The site on papain inhibitor, a protein from Streptomycetaceae, posed a problem of mixed chemistry. Aspartates and an arginine lay among tyrosine, leucine and valine side chains, so a binder had to cover nonpolar surface while leaving nearby charges either paired or in water. The binder here was a nanobody. Its structures and all effects on binding were computed from models of the complex, and none was measured.

Target sequence: MREFRRVRRVRFAACALVAAATGITLAAGPASADIPIGQKMTGKMTYYTDKGYGACGTPIDASSQDLVAIPAAWWTTPNPNNDPLCRGVSVEVSYNGRTIRVPVRDKCPSCDRTHIDLSQAAFAKLAPLDRGVVNGITWKFVR

Starting nanobody: DVQLQASGGGSVQAGGSLRLSCVASQNIVETFAMGWYRQVPGSQRERVALIFRRNILYAGSVEGRFTISRDNAKNSIYLQMNNLKPEDSAVYYCRAAGDNEYWGQGTQVTVSS

Predicted structure:
Amino acid sequence: MREFRRVRRVRFAACALVAAATGITLAAGPASADIPIGQKMTGKMTYYTDKGYGACGTPIDASSQDLVAIPAAWWTTPNPNNDPLCRGVSVEVSYNGRTIRVPVRDKCPSCDRTHIDLSQAAFAKLAPLDRGVVNGITWKFVR
Amino acid sequence: DVQLQASGGGSVQAGGSLRLSCVASQNIVETFAMGWYRQVPGSQRERVALIFRRNILYAGSVEGRFTISRDNAKNSIYLQMNNLKPEDSAVYYCRAAGDNEYWGQGTQVTVSS
């Protein structure tokens, strides 16, 4: 049931990656639908334990399975089950000298663009659950 | 900077109940990992209960007897402790963990036989 999260601005993610930064003023084009495989990002991680159907339309148990919910800003398809993020995409997450790879299975409507929401099982491989929120992680999409 | 004020401790007979409260100085109880920990002198602090988003975890020794909850409007978390036992006697601390980690000053719980 949690996978039925309707996000109206799903295709607007990234649009505006700071055209201002270049001074070229280009609305650098709205975010590409392409997933930036291999592009390293710095942000934070949290965890969750939901059971049910994730945004990709498959059953999940975030308490025991390794998986990740990706910020809504990266999703481009009105029906998230059909999103490219659900087709063989994983995230490689690094923190404090440890690195794990987890499949994308879900969407995080409340996450900022670089904030990933890991399953509890995955998070626990990188940090104690008592931390709740861990800043200073790096992550990237991988296939 | 976040401050946490814990209260509600006291002395009770075995089988009794107590309700602990922890008030945060900022609106963090929905976004931080909030929890109750306890410590007996000479031992390390142990996690009793943790609430983070929709996730609740209990220590096995208190599951079924203790309930953690939060009230976002009051910036507070609570620990309802039922069927108290002498081994539950400890100083109880509330903790908030998010961008930083914060601890309350603790409240003493004493359970007599």

Residues are numbered sequentially along each chain, without an antibody scheme. At the start, the target's Asp130 had hydrogen bonds with the binder's framework Tyr37 and CDR3 Arg95, and a salt bridge with framework Arg47. In CDR2, Phe52 rested against the target's Thr46, Tyr47, Gly132 and Val133, while Arg53, Asn55 and Leu57 met the target's Asp117, Thr49 and Leu129, respectively.

The first design carried R95L in CDR3 and was predicted to weaken binding greatly. The arginine had lain against the target's Asp130 and hydrogen-bonded to its backbone. A leucine side chain cannot make that bond, which may be why the variant had no reliable placement on the target.

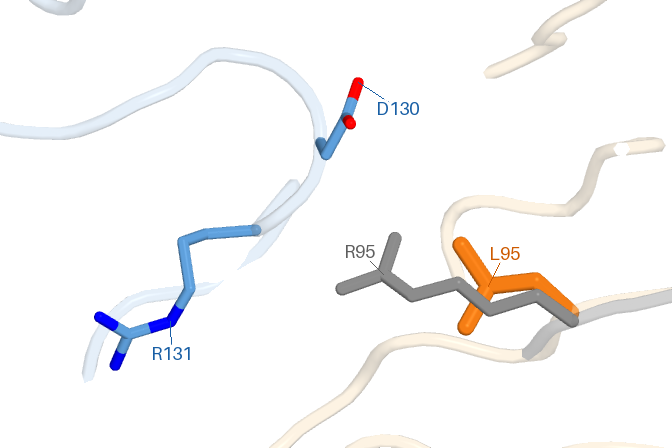
R95L overlaid on the earlier pose near target Asp130 and Arg131, with the old side chain gray, the new one orange and target residues blue. These views use one predicted model apiece and draw its polar contacts as dashes; only those that persist from model to model count as bonds in the text.

With D99S, also in CDR3 of the starting design, the modelled interface deteriorated sharply. Asp99 had only grazed the target's Val133 and Asn135, and the serine variant's position was uncertain, so the contacts did not explain a loss this large.

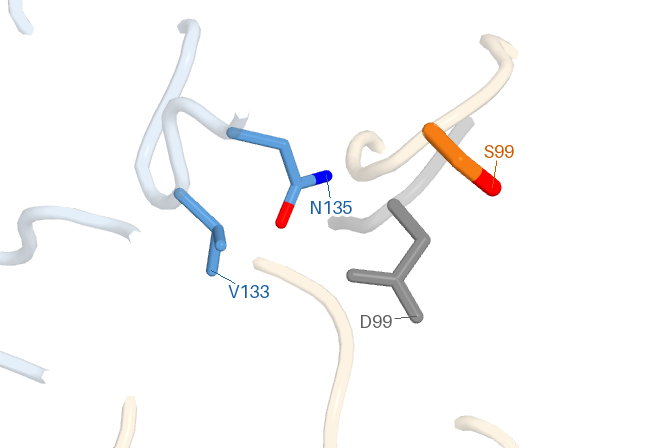
D99S beside the target's Val133 and Asn135.

The neighbouring change G98N was predicted to strengthen binding. Glycine had scarcely reached the target's Val133, whereas asparagine packed against it. A side chain here probably filled space beside the valine, and may also have made CDR3 less flexible. This became the best design so far.

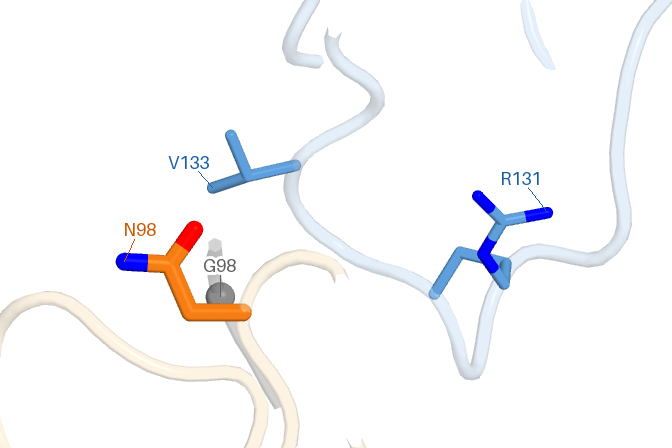
G98N with the target's Arg131 and Val133.

Adding N55R and R95L to that design made the modelled interaction much weaker. In CDR2, Asn55 had leaned on the target's Tyr47 and Thr49, while the binder's Arg95 had bonded to the backbone of target Asp130. No dependable complex emerged. Since R95L had already been damaging alone, the result said little about arginine at position 55.

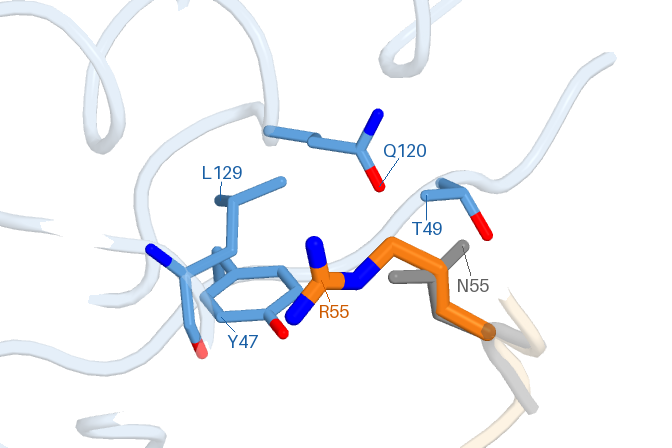
N55R overlaid on the earlier pose, among target Tyr47, Thr49, Gln120 and Leu129.

R53Y in CDR2 together with D99T in CDR3 was expected to hurt. Arg53 had formed a salt bridge with the target's Asp117 and hydrogen bonds with its Thr46 and Tyr47 backbone. Tyrosine instead met the target's Cys108, Ser110, Cys111 and His115. The binder's Asp99, which by now paired with target Arg131 and bonded to Asn135, gave way to a threonine that only brushed Arg131. Other contacts with the target's Asp50, Leu129 and Asp130 also went. The new packing apparently did not repay the lost charge pairs, though the two changes could not be judged separately.

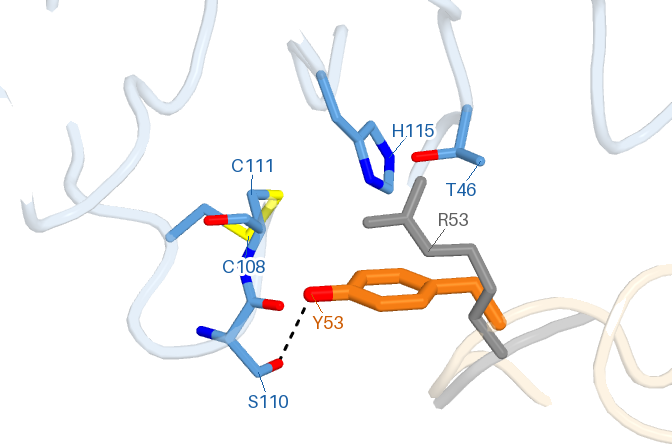
R53Y with target Thr46, Cys108, Ser110, Cys111 and His115, the old binder overlaid on the new pose.

The CDR2 pair L50Y and R53L was predicted to diminish binding severely. Leu50 had nestled against the target's Leu129 and Asp130, and the binder's Arg53 had countered the charge of target Asp117. The variant could not be placed with confidence. Crowding by tyrosine and loss of the salt bridge were both plausible causes.

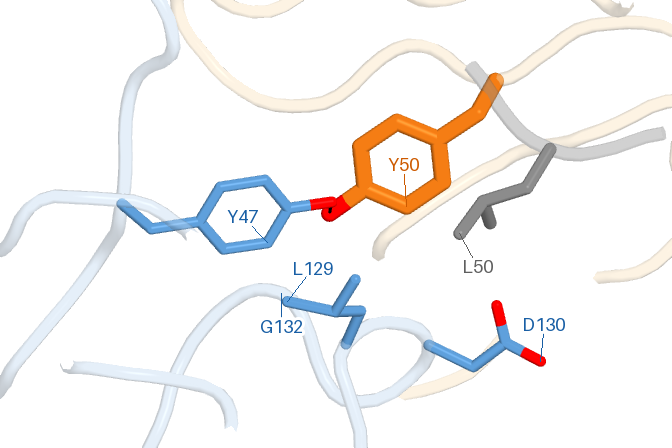
L50Y among the target's Tyr47, Leu129, Asp130 and Gly132.

When F52Y alone was added to the G98N design, the modelled interaction got far weaker. The phenylalanine ring had covered the target's Thr46, Tyr47, Gly132 and Val133. Tyrosine adds only a hydroxyl, which may have been hard to accommodate in this version of CDR2, but there was no trustworthy structure to show a cause.

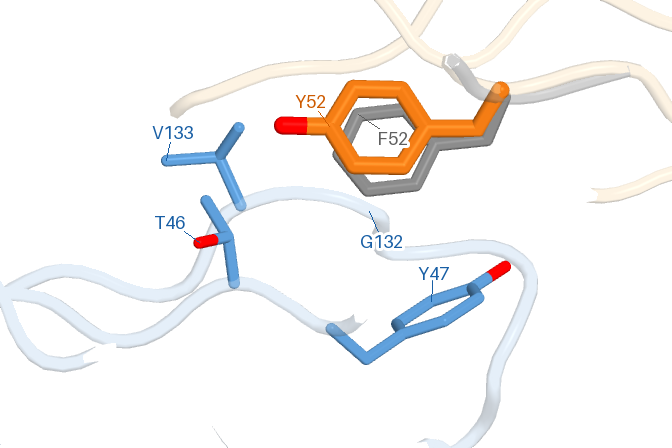
F52Y overlaid on the earlier pose beside target Thr46, Tyr47, Gly132 and Val133.

R54K in CDR2 and N100K in CDR3 were together predicted to boost binding. Lys54 kept the salt bridge that arginine had made with the target's Asp50, and position 100 had no lasting target contact before or after. The differences lay elsewhere: the binder's Arg53 gained packing against target Tyr48 and lost its bond to Thr46, while the binder's Asp99 gained a bond to the backbone of target Asn135. The loops may have settled differently, but neither change could be credited alone. Both joined G98N in the best design so far.

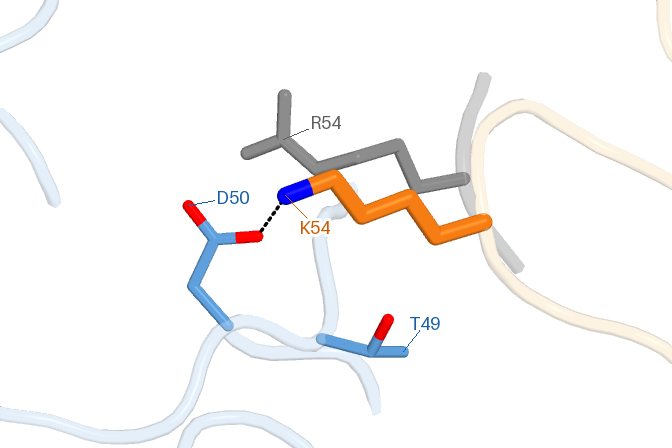
R54K next to the target's Thr49 and Asp50.

On this new background, D99V made the modelled interface deteriorate badly. Asp99 had held a salt bridge to the target's Arg131, a backbone-to-backbone hydrogen bond with its Val133, and hydrogen bonds and packing with its Asn135. Valine offers neither charge nor side-chain hydrogen bonding, a likely reason that no convincing complex formed.

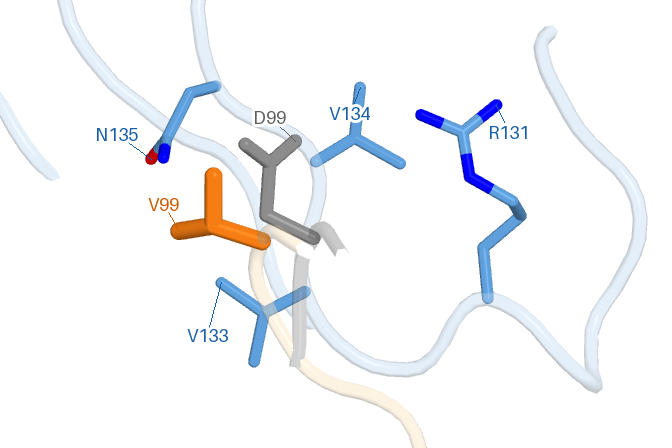
D99V overlaid on the earlier pose with target Arg131, Val133, Val134 and Asn135.

D99S, tried this time on the best design so far, was expected to hurt greatly. Serine can form hydrogen bonds, but it is shorter than aspartate and has no charge to pair with the target's Arg131. Although the variant's placement was unreliable, the result suggested that polarity alone was not enough here.

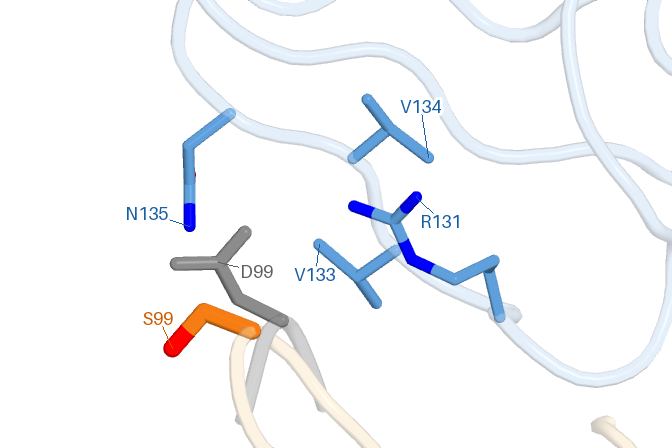
D99S with the target's Arg131, Val133, Val134 and Asn135.

Combining N98D with D99P was predicted to weaken binding drastically. Asn98 had rested on the target's Val133, and Asp99 of the binder had linked the target's Arg131 and Asn135. Proline removes the carboxylate and constrains the backbone, and an aspartate one position earlier apparently could not compensate. The new contacts remained uncertain.

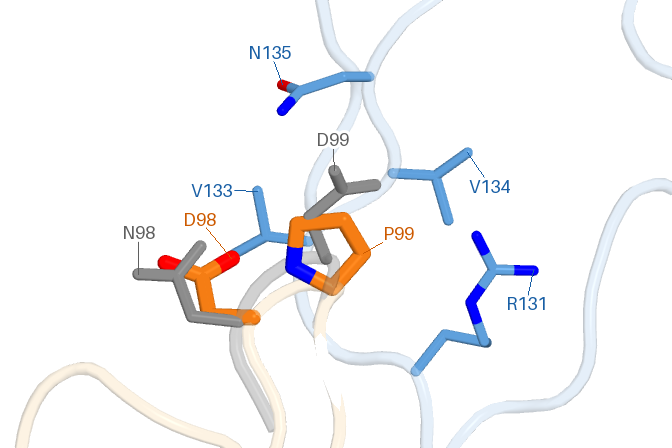
D99P and N98D overlaid on the earlier pose near target Arg131, Val133, Val134 and Asn135.

With L50D, the modelled interaction became much weaker. Leucine had supplied a nonpolar surface against the target's Leu129 and Asp130. Aspartate would put a negative charge beside a hydrophobic residue and another acid, so desolvation and repulsion may explain why the nanobody found no clear position.

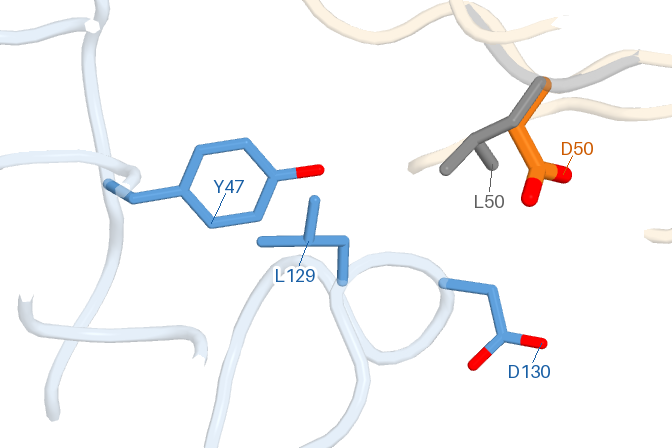
L50D overlaid on the earlier pose beside target Tyr47, Leu129 and Asp130.

A design with F52I and N98S was predicted to diminish binding steeply. The binder's Phe52 had lain against target Tyr47 and Gly132, and its Asn98 against target Val133. Branched isoleucine lacks a ring's flat face, and serine has less reach than asparagine. Either could have loosened the fit, and no reliable structure distinguished them.

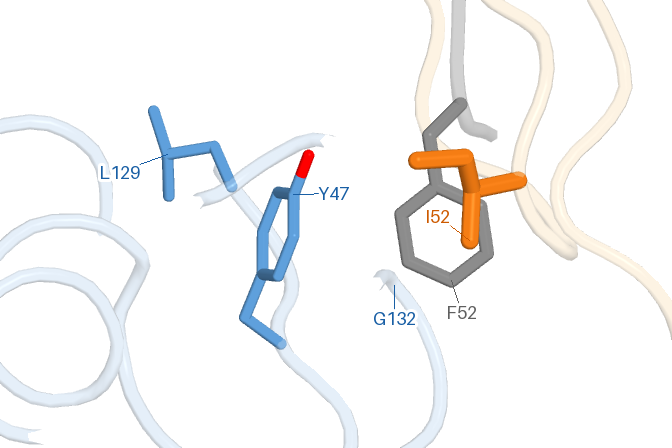
F52I among the target's Tyr47, Leu129 and Gly132.

Pairing F52H with N98S was also expected to hurt badly. Histidine kept a ring to offer the target's Tyr47 and Gly132, but a smaller and more polar one, and the complex was again poorly defined. Because this design and the previous one shared N98S, neither isolated the effect of position 52.

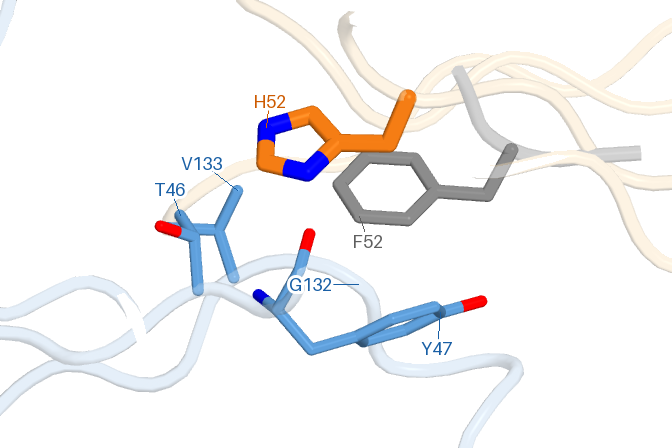
F52H with the target's Thr46, Tyr47, Gly132 and Val133.

R53Y on its own was predicted to weaken binding. Arginine's salt bridge to the target's Asp117 and contacts with its Tyr47 and Tyr48 were exchanged for a hydrogen bond to target Ser110 and packing against Thr46, Cys108, Cys111 and His115. The nanobody shifted, making some new contacts with target Tyr47, but its Lys54 lost target Asp50 and its Leu50 lost target Leu129. Tyrosine seemed to reach a neighbouring patch at the expense of the original fit.

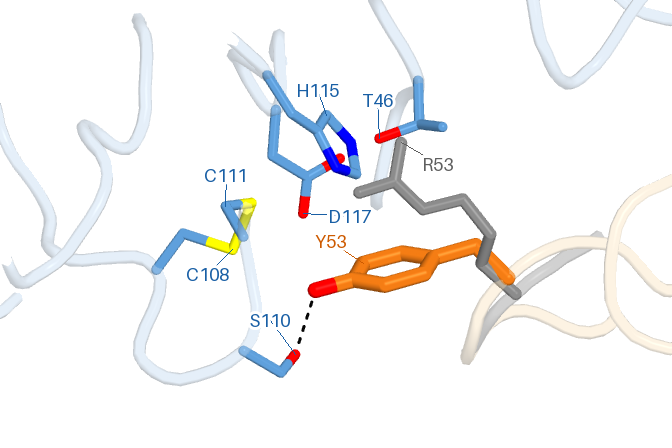
R53Y with target Thr46, Cys108, Ser110, Cys111, His115 and Asp117, the old binder overlaid on the new pose.

With F52Y and N55G together in CDR2, the modelled interface improved greatly. Tyr52 kept the ring's packing against the target's Tyr47 and Gly132 and added a hydrogen bond to the Gly132 backbone. The binder's Gly55 only skimmed target Thr49, giving up asparagine's packing and its bond to target Gln120. The binder's Asp99 also lost its backbone bonds to target Val133 and Asn135 and its packing on the latter.

F52Y had earlier been strongly unfavourable, so glycine may have given the loop the room or flexibility to seat the hydroxyl. However, N55G was never tried alone, and R54K and N100K had arrived in the meantime. Both new changes were carried forward in the best design so far.

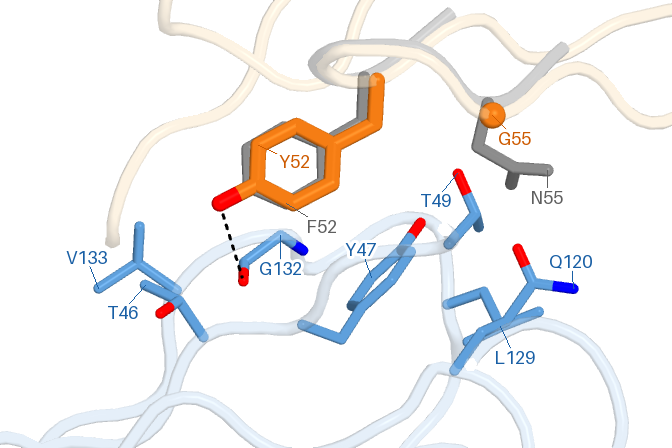
F52Y and N55G among target Thr46, Tyr47, Thr49, Gln120, Leu129, Gly132 and Val133.

L50W with Y52D made the modelled interaction far weaker. A bulky tryptophan replaced the leucine that had fitted against the target's Leu129 and Asp130, while a short acid replaced the ring over its Tyr47 and Gly132. No credible arrangement resulted, perhaps through crowding, lost aromatic packing or both.

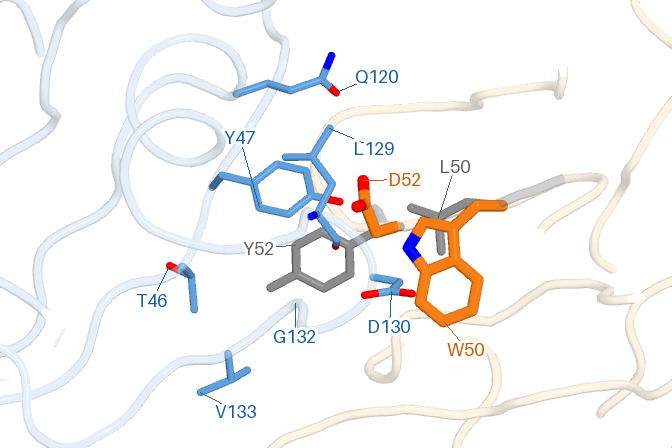
Y52D and L50W overlaid on the earlier pose with target Thr46, Tyr47, Gln120, Leu129, Asp130, Gly132 and Val133.

Y52W combined with N98Y was predicted to diminish binding by a wide margin. Trp52 spread over the target's Thr46, Tyr47, Gly132 and Val133, bonding to the backbone of Tyr47 in place of Gly132. The binder's Tyr98 still lay against target Val133. The contacts did not clearly account for the loss, although the Gly132 bond may have mattered, or the larger rings may have fitted awkwardly.

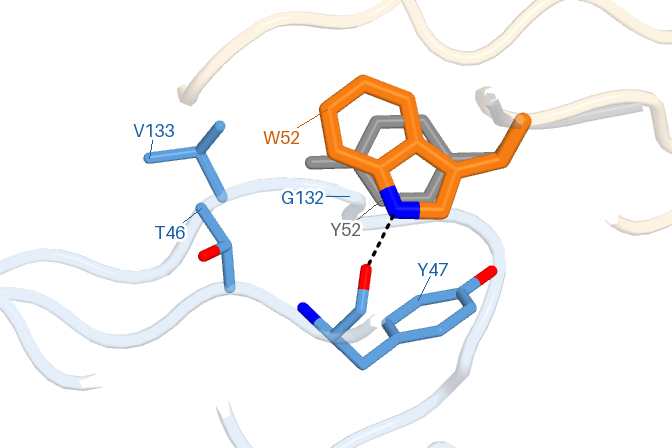
Y52W beside the target's Thr46, Tyr47, Gly132 and Val133.

The best design overall carried F52Y, R54K, N55G, G98N and N100K. Its interface was modelled with confidence, and it was predicted to bind far more strongly than the starting nanobody.

Final sequence: DVQLQASGGGSVQAGGSLRLSCVASQNIVETFAMGWYRQVPGSQRERVALIYRKGILYAGSVEGRFTISRDNAKNSIYLQMNNLKPEDSAVYYCRAANDKEYWGQGTQVTVSS

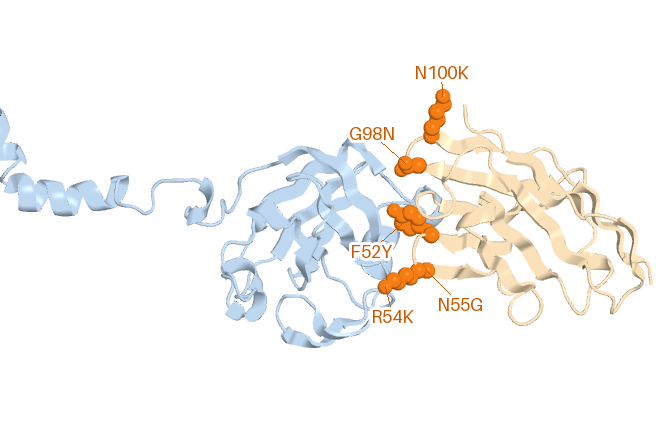
The whole final complex, with the target pale blue, the binder pale orange and side chains that differ from the start as orange spheres.

Taken together, the predictions favored a binder that answered the target's acids with positive charges and hydrogen-bond donors. The binder's Tyr37, Arg47 and Arg95 surrounded target Asp130, its Arg53 paired with target Asp117, and a basic residue at 54 met target Asp50. Position 99 favored aspartate, near the target's Arg131 and Asn135. For packing, the preferred binder residues were leucines at 50 and 57 against target Leu129, asparagine at 98 against target Val133, and a six-membered aromatic ring at 52 over target Tyr47 and Gly132. Tyrosine was favored there only in the loop that also carried Lys54 and Gly55, so those residues were best treated as a set.

The predictions argued against replacing the binder's Arg53, Arg95 or Asp99 with the neutral residues tried, and against an acid at 50. Large rings at 50 or 98, serine or aspartate at 98, and isoleucine, histidine, aspartate or tryptophan at 52 also fared poorly, although each was tried only alongside another change.